# Nanobody variants against an EAL domain-containing protein

The target is an EAL domain-containing protein from Planctomycetota.

Target sequence, possibly a single domain of the protein: MDTKVVLDELMELLEKNGVKIRKDSLGGGGSGLCKLKEGYFFFWDIDSNSYENALNCARAVKEIVDIETIYLRPEVREFIENH

Starting nanobody, numbered sequentially along the chain: QLQLQESGPGLVKPSETLSLTCTVSGGESSITSLIWGWIRQPPGKGLEWIGHIFGRERTDYNPSLENRVTISVDTSKNQFSLKLSSVTAADTAVYYCARILPGPPGGIRVGYRGQGTLVTVSS

Structure prediction before any mutation:
């Protein structure tokens, strides 16, 4: 599994659903979805590895996107469903 | 190591504004790169999320308090602040400043927090 490719696809999916992506140095463990008044932001922590960011992004996708109504590559769907 | 310290008056009169400041030290990241928040614990009750701020002005507030709450950042002093206007006895609580971590909606995701400061609203 290429976690970096999975992460990129998950972030694209979030953007298509109105979530803003913020890539920043957050000190490790700082990635995830956050609600702000203007809407949702997904924080990508450059101090975390690709797997940790992808895990938190998959959790964000489950919260924001009805994945049962869209096509996802099997690898991406499995990643979301197993995390 | 990240350290947070609350400061401000411990006694506030009814109808006045509660004002607290949190000084952030020991961190490697810019104060505007992280999410900061305020939570409180009224006597004998659970924790209540007040609100949080990302960057200089991106906020979200507890709907029950949002008309009375302002959270702001002072980057030159490495501080963020809480103002809660028109206080009543119901606002008496221990107030904590905290680093907020992203996570599941509807829950409090507190990473690092201060030791807390009691604020009493009384005549």

All structures and binding effects here are model predictions, and experiments might show otherwise.

## 1. H52M

The first candidate carries H52M in CDR2 of the binder, where the histidine rests against target C34 and hydrogen-bonds to the backbone of target K35. Checked in silico, it looks like a downgrade from the starting design, which remains the reference. The variant cannot be placed reliably on the target. Methionine may fit poorly here because it lacks the histidine's flat, polar ring.

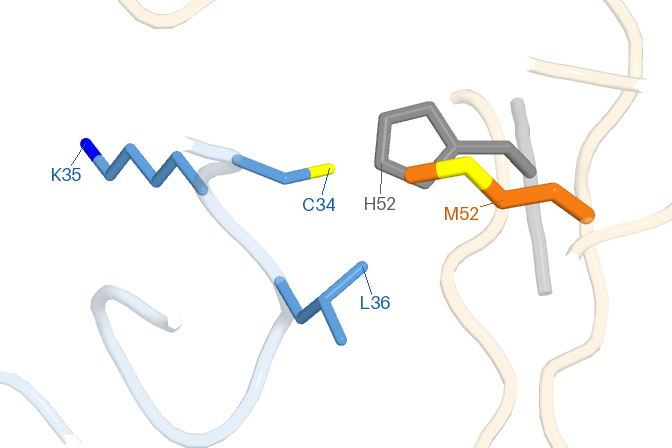
H52M beside target C34, K35 and L36, with the old side chain in gray, the new one in orange and target residues in blue. Only one of the repeated predictions is pictured each time, with dashes for its possible hydrogen bonds; the discussion ignores those that don't recur across predictions.

## 2. D60G+P102T

Binder D60 in CDR2 forms a salt bridge with target K35 and touches L36, while binder P102 in CDR3 lies against target G30 through L33 and F43. When D60G+P102T is applied, binding is predicted to weaken, and the reference stays. The new contacts are uncertain. Losing either the charge or the rigid proline ring could be responsible, and the pair does not separate them.

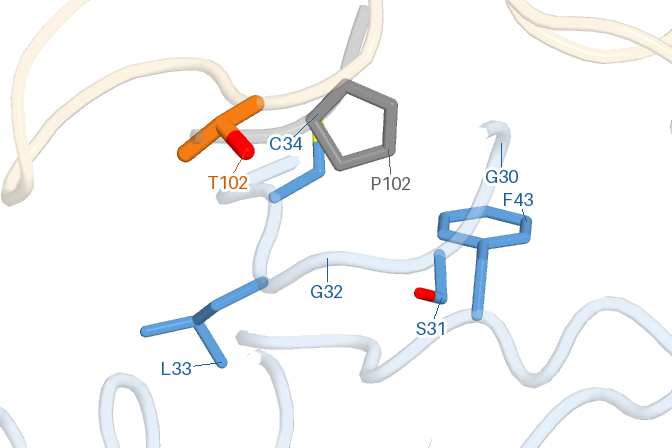
P102T with target G30, S31, G32, L33, C34 and F43.

## 3. S33F

Binder S33 in CDR1 only grazes target D24, S25 and L26. In the S33F variant, predicted recognition of the target is poorer, so serine is retained. No dependable binding geometry emerges, but a phenyl ring is plausibly too bulky for a position so close to this stretch of the target.

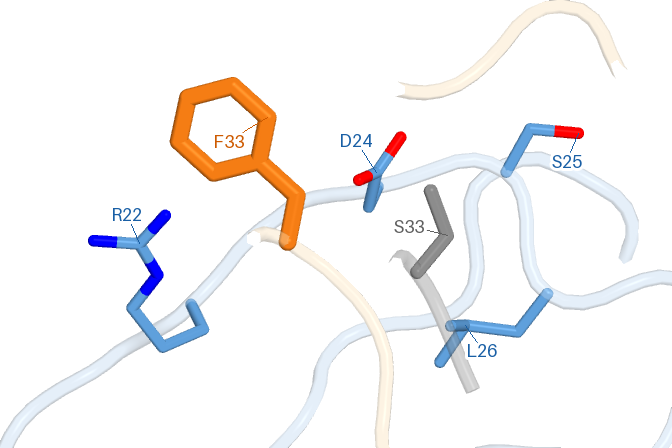
S33F with target R22, D24, S25 and L26.

## 4. L34A+R58K

Binder L34 in CDR1 contacts target L26. Binder R58 in CDR2 lies along target L36, E38 and F41 and forms a salt bridge with E38. The computed annotation for L34A+R58K is affinity-reducing, and neither mutation is kept. The model leaves the bound arrangement unresolved. Alanine removes most of a hydrophobic side chain, while lysine keeps the charge in a different shape, and either could account for the decline.

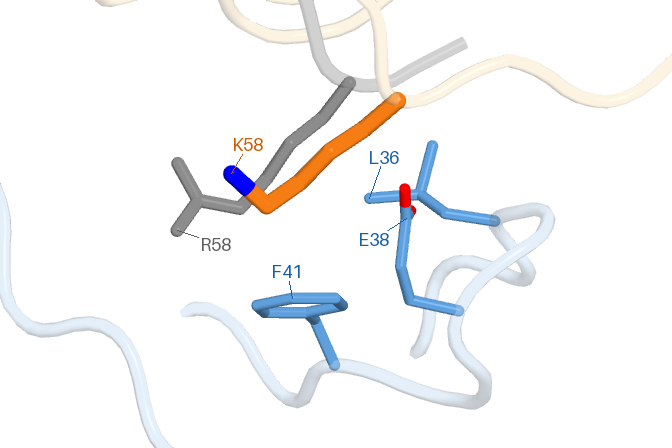
R58K with target L36, E38 and F41.

## 5. R58I

This candidate changes binder R58 alone, replacing the salt-bridge partner of target E38 with a branched hydrophobic residue. In silico, R58I looks like an upgrade, and it becomes the reference.

The isoleucine contacts target L36 and E38. Binder G106 gains a backbone-to-backbone hydrogen bond with target K35, while binder H52 loses its contacts with target C34 and K35, and binder T59 loses its backbone bond to target K37. A compact nonpolar group may suit the surface around target L36 better than a flexible charged one, although the wider rearrangement could also contribute.

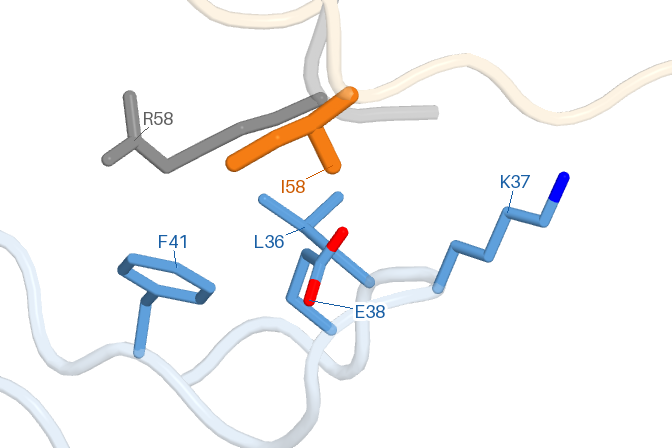
R58I with target L36, K37, E38 and F41.

## 6. S29K

Binder S29 in CDR1 hydrogen-bonds to the backbone of target S25. When S29K is applied to the new reference, binding is expected to weaken sharply, and the mutation is dropped. The model settles on no trustworthy complex. A short hydroxyl side chain can bond to a backbone at close range, a spacing that the much longer lysine probably cannot reproduce.

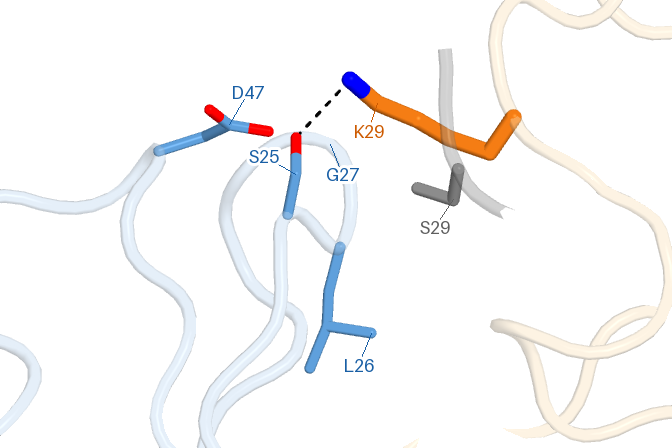
S29K with target S25, L26, G27 and D47.

## 7. R99Q+G106H

In the binder's CDR3, R99 hydrogen-bonds to the backbone of target L26, and G106 uses its own backbone to bond with target K35 and E63. In the R99Q+G106H variant, modelled recognition is far poorer, leaving the reference unchanged. Its contacts cannot be assigned reliably. Glutamine may fall short of arginine's reach, or histidine may disturb the close backbone approach that glycine allows. Neither mutation is tested alone.

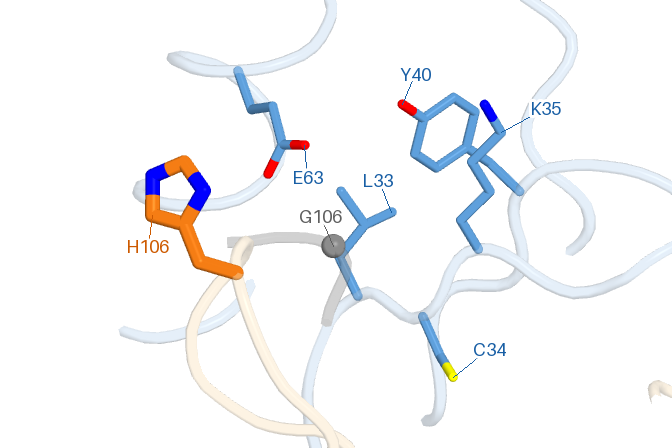
G106H, with the variant laid onto the earlier design's pose, beside target L33, C34, K35, Y40 and E63.

## 8. I100Y

Binder I100 lies in CDR3 and has no persistent contact with the target. I100Y is annotated as affinity-enhancing in the prediction and joins R58I in the reference. The tyrosine makes no lasting contact either, but binder P102 and I108 both gain contact with target C34. The benefit therefore seems indirect, perhaps arising from the way the aromatic ring supports the shape of the loop.

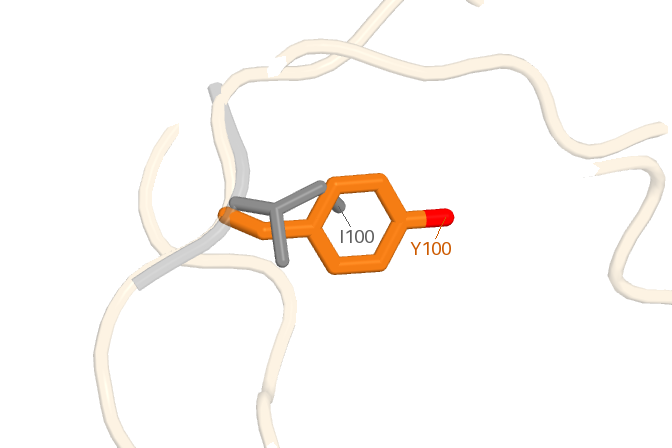
I100Y, with no target residue close enough to be drawn.

## 9. F54I

Binder F54 in CDR2 sits among target R22, L36, F41 and F43. Checked computationally, F54I looks like a major downgrade, so phenylalanine stays. No reliable placement is found for the variant. Hydrophobic character alone appears insufficient here: a broad ring can span a patch that includes two target phenylalanines, which the smaller, branched isoleucine probably cannot cover.

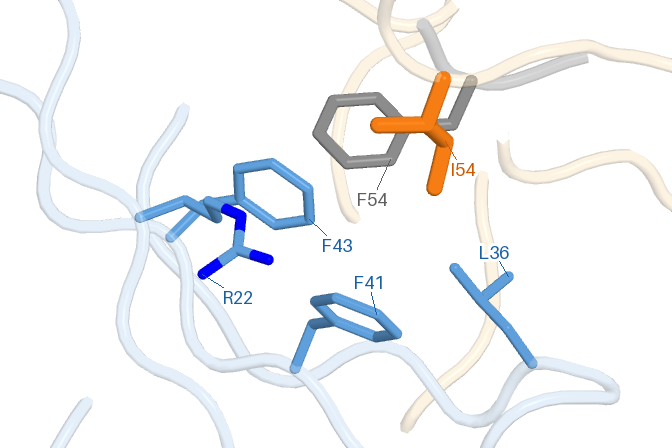
F54I with target R22, L36, F41 and F43.

## 10. S33A

In the current reference, binder S33 touches target D24 and hydrogen-bonds to it. When S33A is applied, predicted binding persists about unchanged, and the reference keeps serine. Alanine still touches D24 but cannot form the hydrogen bond. Taken with S33F, this suggests that small size matters more at this position than the hydroxyl group does.

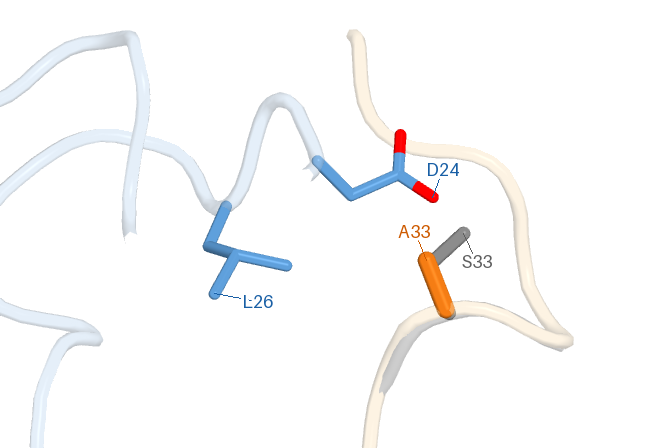
S33A with target D24 and L26.

## 11. I108E

Binder I108 in CDR3 leans against target C34. In the I108E variant, computed recognition is much poorer, and the mutation is not carried forward. The complex is too uncertain to show new contacts. A likely cause is that glutamate brings a charge to a largely nonpolar contact, where shedding its surrounding water would be costly.

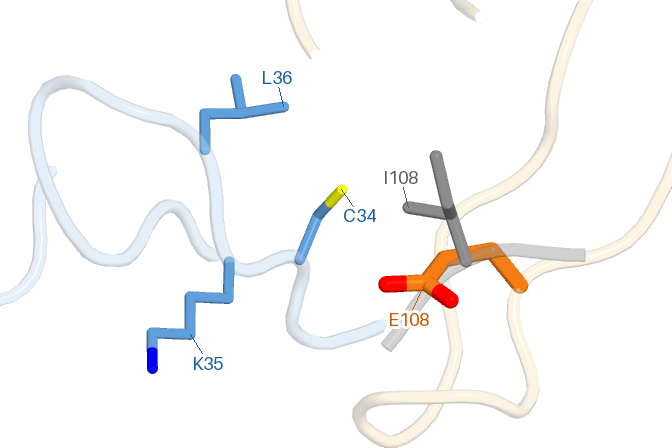
I108E with target C34, K35 and L36.

## 12. T59Y

Binder T59 in CDR2 now makes only glancing contact with target K37. The predicted annotation for T59Y is affinity-neutral, and threonine remains in the reference. Tyrosine likewise just brushes K37. The position appears to have room for a large side chain while offering it little to engage.

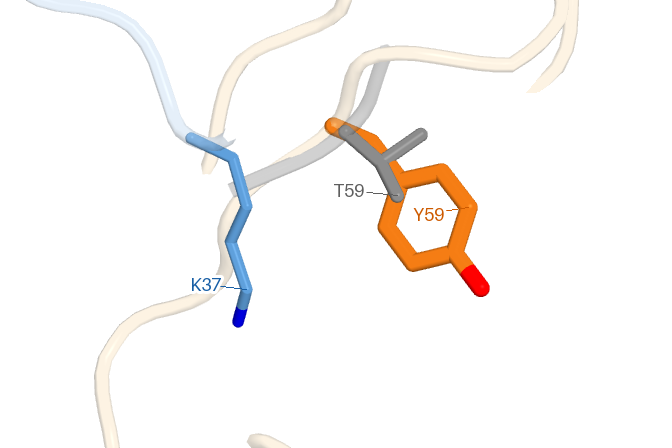
T59Y with target K37.

## 13. P105G+I108P

Within the binder's CDR3, P105 lightly touches target E63 and I108 contacts target C34. Evaluated in silico, P105G+I108P looks like an upgrade, and both mutations enter the reference.

Binder G105 only skims target Y40 and E63, and P108 keeps the contact with target C34. Elsewhere, binder I35 gains contact with target C34, and binder D60 gains contact with target L36 and a hydrogen bond to the K37 backbone. Binder G106 loses its bond to target E63. Loosening the loop at one point and stiffening it at another may seat the binder better, but neither mutation can be credited alone.

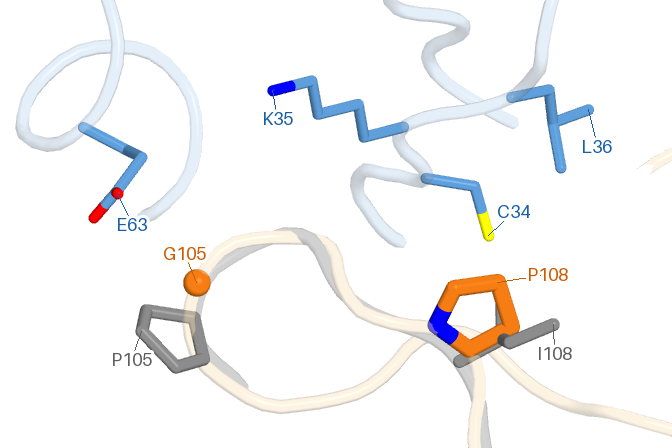
P105G+I108P with target C34, K35, L36 and E63.

## 14. P102V

Binder P102 nestles against target G30, S31, G32 and C34. When P102V is applied, binding is predicted to weaken greatly, so proline is kept. Valine contacts target G32, C34 and F43, and binder P108 picks up target L36, but binder I35 loses its contacts with target C34, L36 and F43. The proline ring may both fit the glycine-rich target loop and leave binder I35 access to its partners. The decline with D60G+P102T is consistent with that reading.

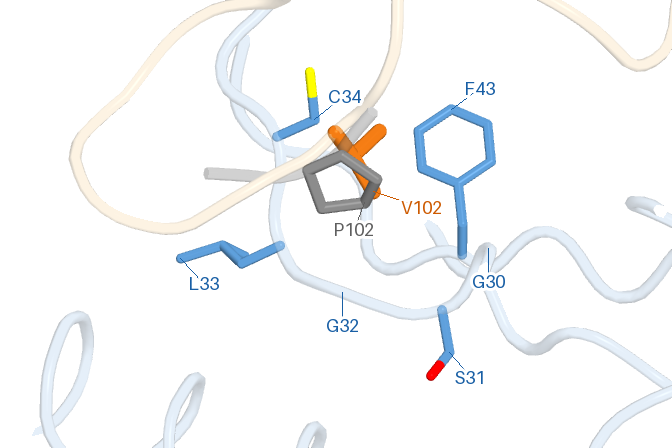
P102V with target G30, S31, G32, L33, C34 and F43.

## 15. P108L

Binder P108 rests on target C34. In the P108L variant, predicted recognition is essentially intact, and the reference stays as it is. Leucine maintains the C34 contact, although binder D60 loses its interactions with target L36 and K37. Since isoleucine, proline and leucine are all accommodated and glutamate is not, nonpolar character seems more important here than the proline ring itself.

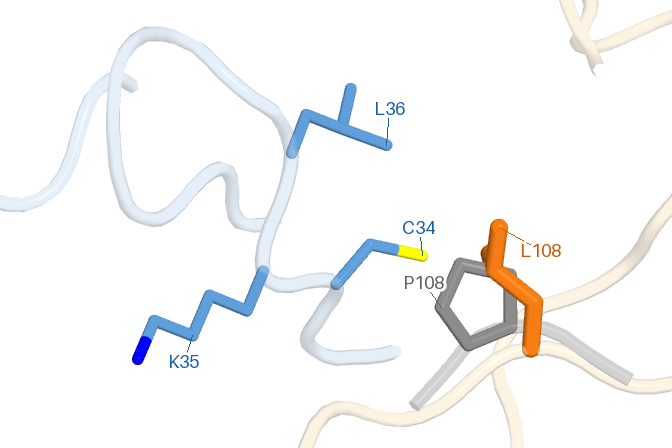
P108L with target C34, K35 and L36.

## 16. I35R

Binder I35 in CDR1 fits against target C34, L36 and F43. The modelled annotation for I35R is strongly affinity-reducing, and isoleucine is retained. The variant has no well-defined bound position. Arginine is long and charged, so it probably crowds this hydrophobic patch and finds no partner there for its guanidinium group.

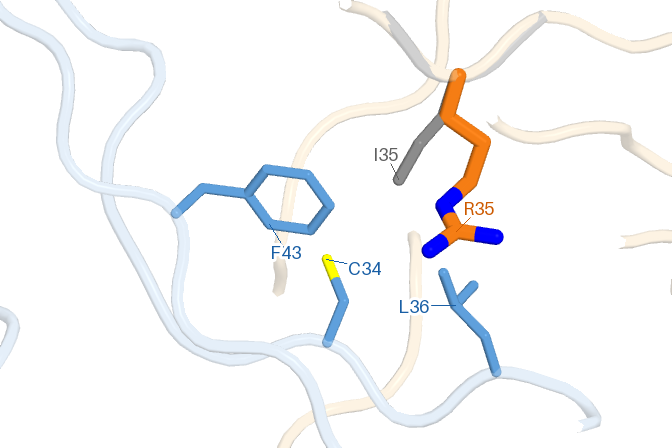
I35R, with the variant laid onto the earlier design's pose, beside target C34, L36 and F43.

## 17. T32S+R56P

Neither binder T32 in CDR1 nor binder R56 in CDR2 touches the target consistently. Checked in silico, T32S+R56P looks like a downgrade and is not adopted. The new residues also lack stable contacts, yet binder D60 loses its contact with target L36 and its bond to the K37 backbone, and binder P108 loses target C34. Direct contacts at the mutated sites do not explain the result. Either mutation might alter the shape of its loop.

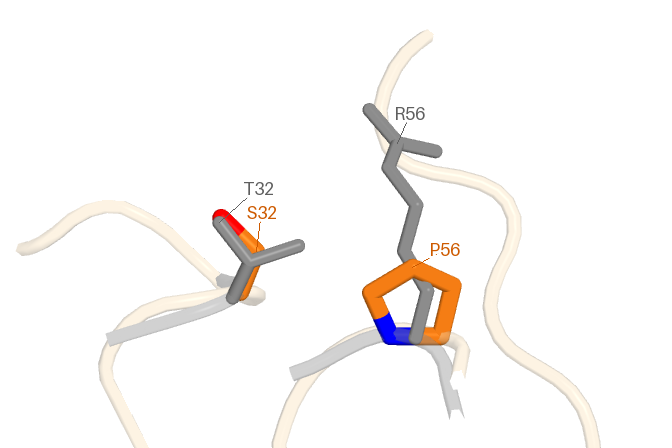
T32S+R56P, with no target residue close enough to be drawn.

## Final design and target preferences

The best design overall is candidate 13, which carries R58I+I100Y+P105G+I108P. It is predicted to be a far better binder than the starting nanobody, and its interface is modelled with confidence.

Final sequence: QLQLQESGPGLVKPSETLSLTCTVSGGESSITSLIWGWIRQPPGKGLEWIGHIFGREITDYNPSLENRVTISVDTSKNQFSLKLSSVTAADTAVYYCARYLPGPGGGPRVGYRGQGTLVTVSS

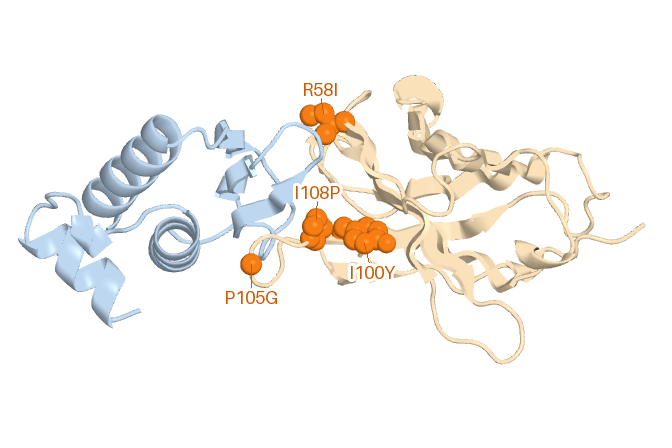
The whole final complex, with the target in pale blue, the binder in pale orange and side chains that differ from the start as orange spheres.

The predictions favor a binder that covers target C34, L36, F41 and F43 with well-fitted nonpolar side chains. On the binder, that means an aromatic ring at 54, aliphatic residues at 35 and 58, and a nonpolar residue such as proline or leucine at 108. Proline is preferred at 102, against the target's glycine-rich loop, and tyrosine at 100 appears to help indirectly.

Around this core, the favored design hydrogen-bonds to the target backbone through binder S29, D60, R99 and G106, and rests binder L34 on target L26. Of these positions, only 29 is tested alone, and serine is strongly preferred there to lysine. Binder position 33 does best with a small residue, while 59 accepts threonine or tyrosine.

The predictions disfavor charged residues at binder positions 35 and 108, bulky ones at 29 and 33, and loss of the ring at 54 or 102. They also argue against treating loop residues as free to vary simply because they do not touch the target.